Interviewer: What surface does this minibinder cover?

Designer: It covers the N-terminal helix and neighbouring strands of a nuclear transport factor 2 family protein from Macrococcus. The structures and binding effects are all model predictions, and experiments might show something different.

Interviewer: The target sequence is: MAYINFIMGWKNQDLQVLKEICDPGLKVFFVDSDNQQIEYDYHQFINLLDIRFQNVQDWQFDIINRYNRYDEELILSNVTRENSQQELIEPLAFCIFTFKKSKEPKLIRMYMETKLNQQKY

The 71-residue starting binder is: NMIKFDELSQEKKKELKDLAFKYIPKFLEKRGITDPRSRRKFTKFFFDLMQKDAEIALEALKFLKKYYEKQ

In silico complex, binder last:
Amino acid sequence: MAYINFIMGWKNQDLQVLKEICDPGLKVFFVDSDNQQIEYDYHQFINLLDIRFQNVQDWQFDIINRYNRYDEELILSNVTRENSQQELIEPLAFCIFTFKKSKEPKLIRMYMETKLNQQKY
Amino acid sequence: NMIKFDELSQEKKKELKDLAFKYIPKFLEKRGITDPRSRRKFTKFFFDLMQKDAEIALEALKFLKKYYEKQ
């Protein structure tokens, strides 16, 4: 199951596993707290993860639902991230992971909304 | 499309439990994860997954089995 391999790679901060599961044509969309949508390609996403994985962090993935299209599977998940002091760095993100169904399933698309349910001060 | 643990046949429930109890601890030991909080969070991930989507949970536990046997 590509989602499981991907999540386990991410939780273990194993960049090589993620490089193998991500399709070279991958498109990643982030919407940050400033309501800007930022698009990354494969190399930009791998570089982002390489930077993030320089420190040990605790990533949690909580599946909400999954949907199928003919040759694609969409996994909806909540994601949180803590640093080594158990401080919430990402208090709540919502992600849609889209995998191509095949003999070697690949992540072809990812959408992430970050810092959800946070109050403005 | 999500099938919960309680909706599984008794045979599949047993398969999931057996895989979880055998391979979650073995994976944690092989990875050298000794911190009790980290072990609980890792274990909770699989049991929460069983309650939400037992088919994905089964595949996750089969991944742990392959990881342990490969290493």

What does Arg37Tyr, in the binder's second helix, do?

Designer: It scores level with the start. Neither version is placed reliably on the target, so there are no contacts to compare. The start remains the template, the best design so far, on which the next is built.

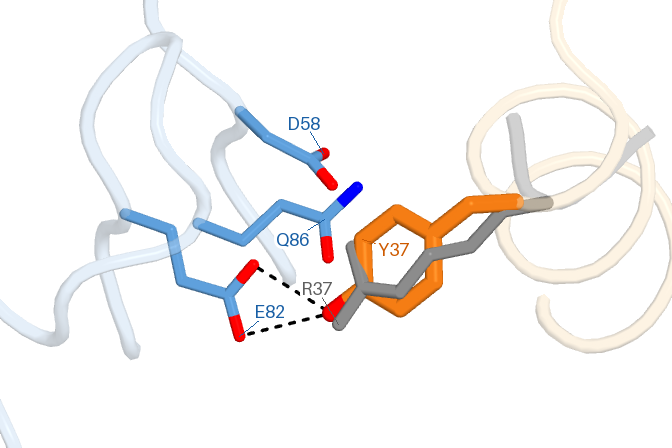
Arg37Tyr, with the old side chain in gray, the new one in orange, and target Asp58, Glu82 and Gln86 in blue. Throughout, dashed lines are the polar contacts of just the one model drawn; only those that persist from model to model count as bonds in the text.

Interviewer: And Phe27Tyr, in the first helix?

Designer: The predicted effect is positive, and this becomes the template. The binder now has a defined position, with the ring against target Met8 and a hydrogen bond to target Asn12. The added hydroxyl plausibly anchors an otherwise nonpolar contact.

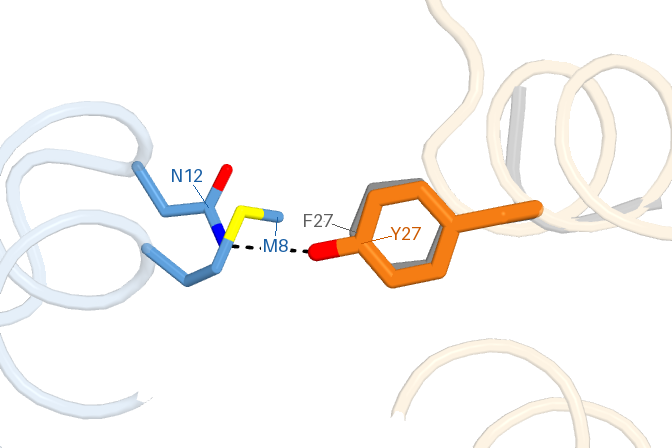
Phe27Tyr beside target Met8 and Asn12.

Interviewer: What about Phe63Tyr, in the third helix?

Designer: It scores above the template and is carried forward. The ring keeps target Met8 and trades target Asn5 for Ile4. That more hydrophobic partner may help, since no new hydrogen bond appears.

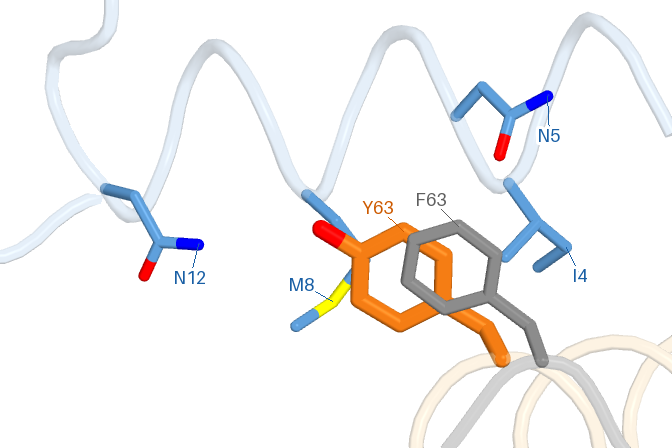
Phe63Tyr with target Ile4, Asn5 and Met8.

Interviewer: How does Arg37Tyr/Ser38Lys/Ile56Lys fare, across the second and third helices?

Designer: The predicted effect is neutral, so the template stays. Binder Lys56 gives up isoleucine's contacts with target Met1 and Ile4 and forms a salt bridge to target Glu73, though close to the positive target Arg66. Binder Tyr37 replaces a salt bridge to target Glu82 with a hydrogen bond, and position 38 has no lasting partner. Gains and losses may cancel.

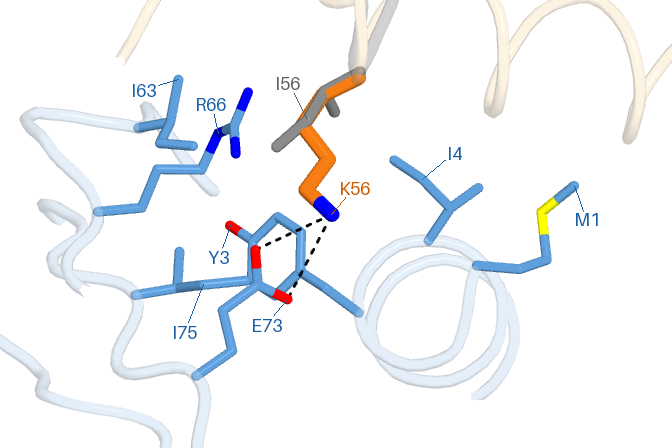
Ile56Lys among target Met1, Ile4, Arg66 and Glu73.

Interviewer: And Arg37Ser/Asp53Ser/Glu55Arg?

Designer: It scores far below the template, with no reliable placement. In the template, binder Arg37 pairs with target Glu82, while binder Asp53 and Glu55, around the start of the third helix, pair with target Arg66. Removing one acid and reversing the other's charge could turn attraction into repulsion, but no mutation is isolated.

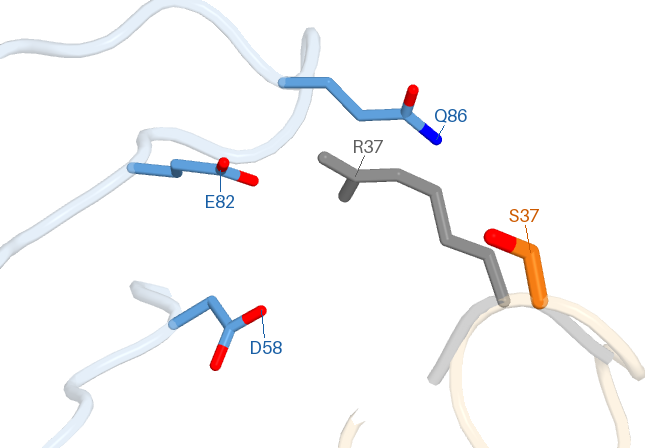
Arg37Ser laid onto the earlier design's pose, near target Glu82 and Gln86.

Interviewer: What happens with Arg31Gln/Arg37Glu/Lys52Trp?

Designer: The predicted effect is strongly negative, and the binder's position becomes uncertain. Binder Lys52, in the second helix, normally bonds to target Asp62 and the Ile63 backbone, and tryptophan cannot supply its charge. Binder Glu37 might also repel target Glu82, and Gln31 might disturb the contact with target Asn12.

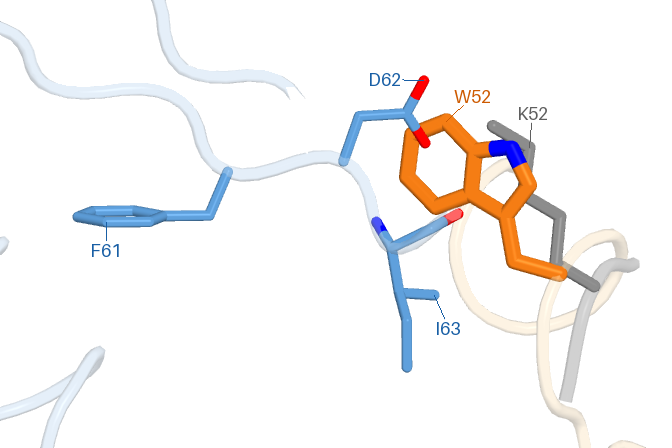
Lys52Trp laid onto the earlier design's pose, near target Asp62 and Ile63.

Interviewer: What does Ile56Lys do alone?

Designer: It scores far below the template. The lysine again reaches target Glu73 beside Arg66, giving up target Met1 and Ile4. The binder shifts, breaking the bonds from its Tyr27 to target Asn12 and its Arg37 to target Glu82. A new salt bridge apparently cannot pay for those losses here.

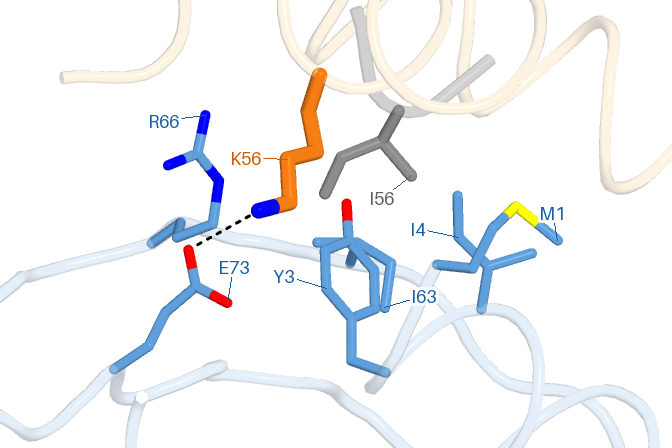
Ile56Lys with target Tyr3, Ile4, Arg66 and Glu73.

Interviewer: And Ile56Lys/Tyr63Phe/Leu64Ala, all in the third helix?

Designer: The predicted effect is strongly negative. Binder Lys56 makes the same exchange, Phe63 moves from target Ile4 and Met8 to Met1, and Ala64 loses a glancing touch on target Met8. The shifted binder again lacks its Tyr27 bond to target Asn12, which may contribute.

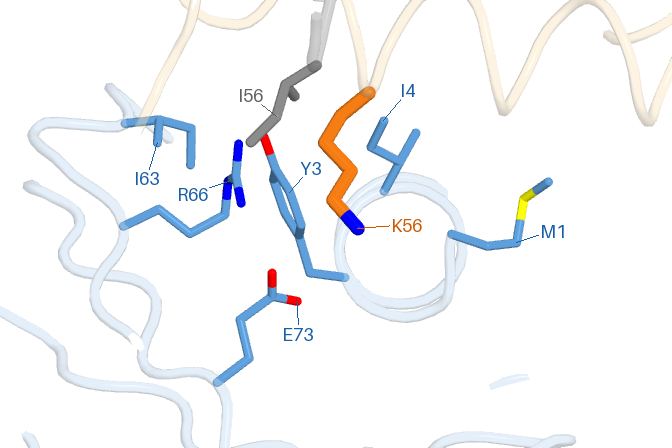
Ile56Lys near target Met1, Tyr3, Arg66 and Glu73.

Interviewer: How about Met2Gln/Arg37Leu/Glu59Asn?

Designer: This falls far below the template and has no dependable placement. The template rests its N-terminal Met2 on target Ile64 and Asn65, and its Glu59 on target Met1. Altering both while removing the charge facing target Glu82 may loosen several parts of the interface together.

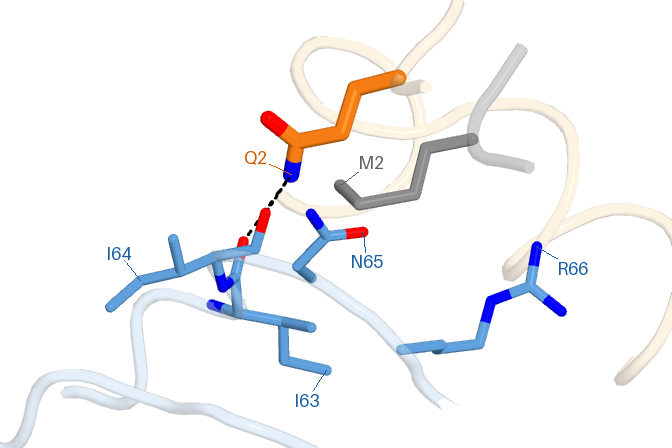
Met2Gln beside target Ile64, Asn65 and Arg66.

Interviewer: What comes of Arg31Lys/Glu55Tyr/Ile56Asp?

Designer: The predicted effect is negative. Binder Lys31 hydrogen-bonds to target Asn12, and binder Asp56 bonds to target Tyr3 and Arg66. However, position 55 loses its salt bridge to that arginine, binder Met2 leaves the strand, and binder Tyr27 leaves target Met8. The new polar bonds seem not to cover the cost.

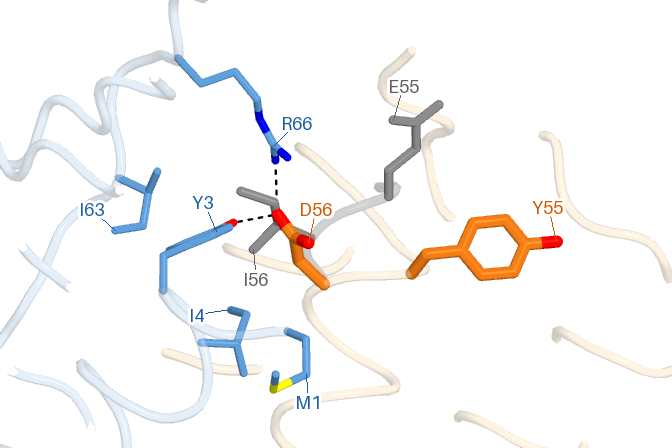
Ile56Asp and Glu55Tyr with target Tyr3, Ile4 and Arg66.

Interviewer: And Arg37Trp/Lys52Arg/Glu55Val?

Designer: It scores far below the template, without a trustworthy arrangement. Tryptophan and valine cannot keep the salt bridges to target Glu82 and Arg66. Arginine preserves the charge facing target Asp62 but may fit differently, and its share of the loss is unknown.

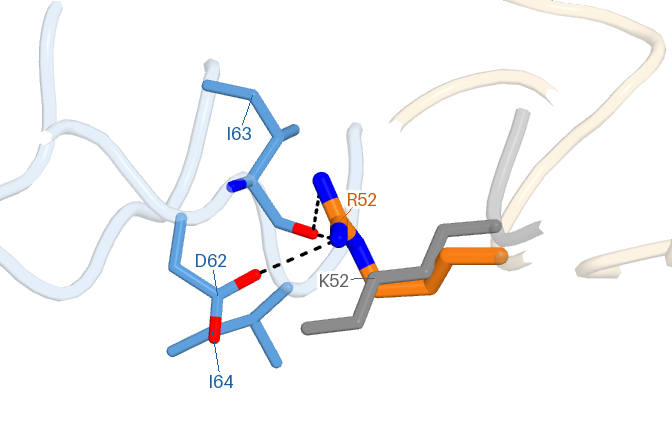
Lys52Arg near target Asp62, Ile63 and Ile64.

Interviewer: What about Gln51Glu, in the second helix?

Designer: The predicted effect is neutral, and the template stands. Neither side chain engages the target steadily, which probably explains why the added charge matters little.

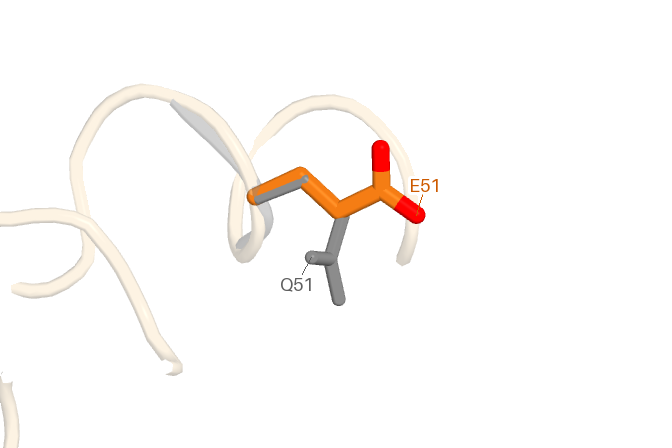
Gln51Glu, with no target residue close enough to be drawn.

Interviewer: How does Arg37Tyr/Lys44Gln/Ile56Lys do?

Designer: It scores above the template, and all three mutations are carried forward. The binder shifts so that its Lys56 lies along target Ala2, Tyr3, Ile4 and Arg66 while pairing with target Glu73. Binder Asn1 gains a backbone bond to target Arg66, binder Tyr27 bonds to the target Met8 backbone, and binder Arg31 reaches target Asp14.

Neither Tyr37 nor Gln44 of the binder holds a target contact, and the salt bridge to target Glu82 is gone. Since Ile56Lys alone scores poorly, its companions presumably favor this arrangement, but the contacts do not show how.

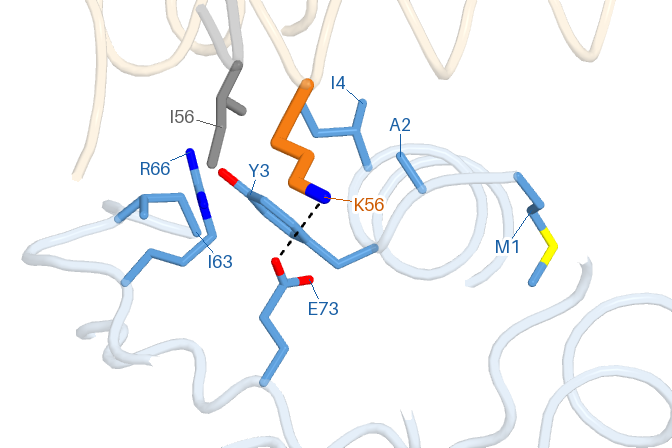
Ile56Lys among target Ala2, Tyr3, Ile4, Arg66 and Glu73.

Interviewer: And Leu49Ile, in the second helix?

Designer: It scores below the new template. Both side chains touch target Ile4 and Ile63, but binder Phe45 loses target Phe61, and binder Lys56 loses target Ala2 and Ile4. Isoleucine branches closer to the backbone, which may nudge its neighbours out of place.

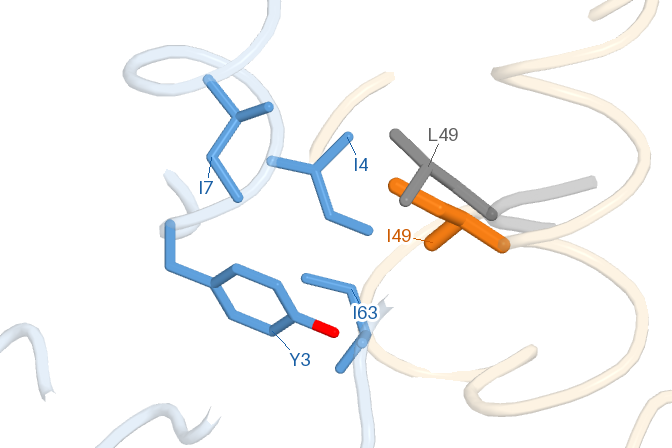
Leu49Ile with target Ile4, Ile7 and Ile63.

Interviewer: What does Asn1Ala do at the binder's N-terminus?

Designer: The predicted effect is strongly negative, leaving the placement unresolved. Binder Asn1 bonds to target Arg66 through its backbone, which alanine also has, so the contacts do not explain this result.

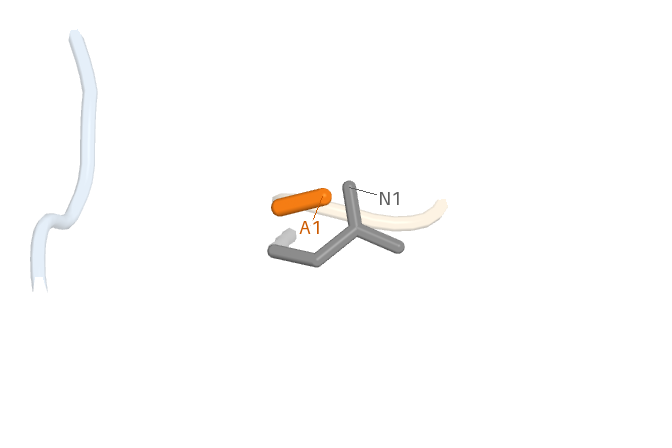
Asn1Ala, with no target residue near enough to be drawn.

Interviewer: How about Met2Glu/Phe46Leu/Lys56Gln?

Designer: That design scores far below the template. Binder Glu2 loses target Ile63 and Asn65, and binder Leu46 only grazes target Met8, where phenylalanine covers both Ile4 and Met8. Binder Gln56 bonds to the target's N-terminal backbone but forfeits the salt bridge to target Glu73. The binder shifts, perhaps because it has less hydrophobic support.

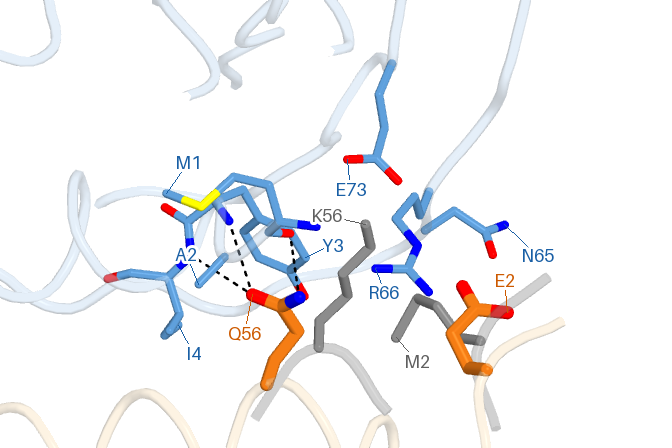
Lys56Gln and Met2Glu with target Tyr3, Ile4, Asn65, Arg66 and Glu73.

Interviewer: And Ala60Ser/Tyr63Phe/Lys66Glu, in the third helix?

Designer: The predicted effect is negative. Binder positions 60 and 63 keep their partners, and position 66 has no steady one either way. Binder Lys56 loses target Ala2, but that small change offers little explanation.

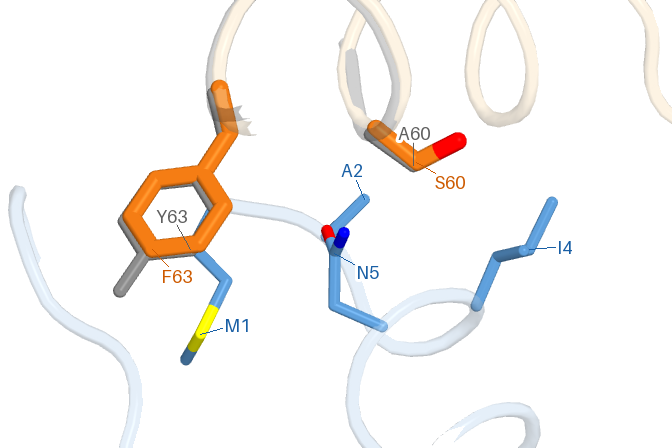
Ala60Ser and Tyr63Phe beside target Met1, Ala2, Ile4 and Asn5.

Interviewer: What happens with Arg31Trp/Lys56His/Ala60Gly?

Designer: It lands far below the template. Binder Trp31 spreads over the target helix but loses the salt bridge to target Asp14, while binder His56 loses the one to target Glu73. Binder Gly60 only brushes target Ile4, and glycine may weaken its helix. The binder moves, and its Tyr27 loses its hydrogen bonds to target Met8 and Asn12.

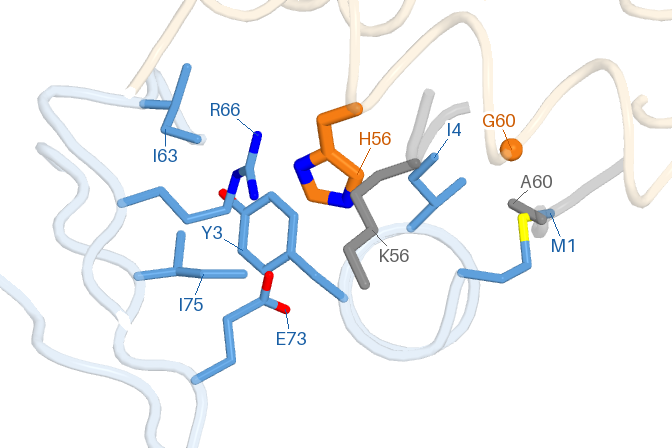
Lys56His and Ala60Gly with target Tyr3, Ile4, Arg66 and Glu73.

Interviewer: Which design is best overall?

Designer: Phe27Tyr/Arg37Tyr/Lys44Gln/Ile56Lys/Phe63Tyr, which scores far above the start and has a confidently predicted interface.

Its sequence is: NMIKFDELSQEKKKELKDLAFKYIPKYLEKRGITDPYSRRKFTQFFFDLMQKDAEKALEALKYLKKYYEKQ

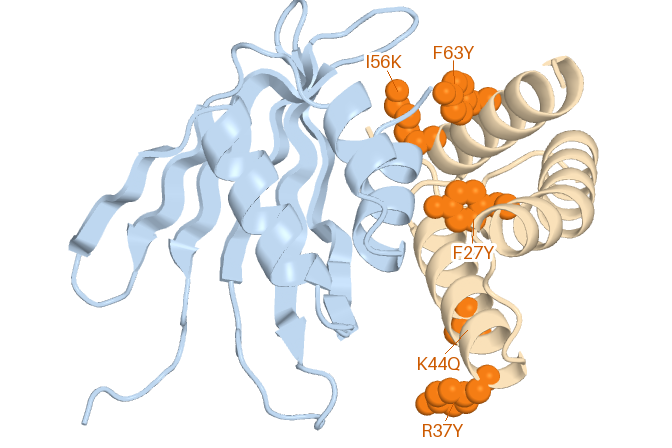
The whole final complex, with the target pale blue, the binder pale orange, and side chains that differ from the start as orange spheres.

Interviewer: What does this target want from a binder?

Designer: The predictions favor a hydrophobic centre, with binder Phe42, Phe45, Phe46 and Leu49 covering target Ile4, Ile7, Met8, Phe61 and Ile63. They prefer tyrosine to phenylalanine at binder position 27, where it meets target Met8 and Asn12, and at 63, beside the target's N-terminus.

Around that centre they favor complementary charges: binder Arg31, Lys41 and Lys52 face target Asp14, Asp58 and Asp62 respectively, and binder Asp53 faces target Arg66. Binder Lys56 reaches target Glu73, but is part of an improvement only alongside Tyr37 and Gln44.

They also favor keeping the binder's Asn1 and Met2 against the target strand. They disfavor isoleucine at binder position 49, combinations that strip away several salt bridges, and new polar contacts bought at the expense of hydrophobic packing or binder Tyr27's hydrogen bonds.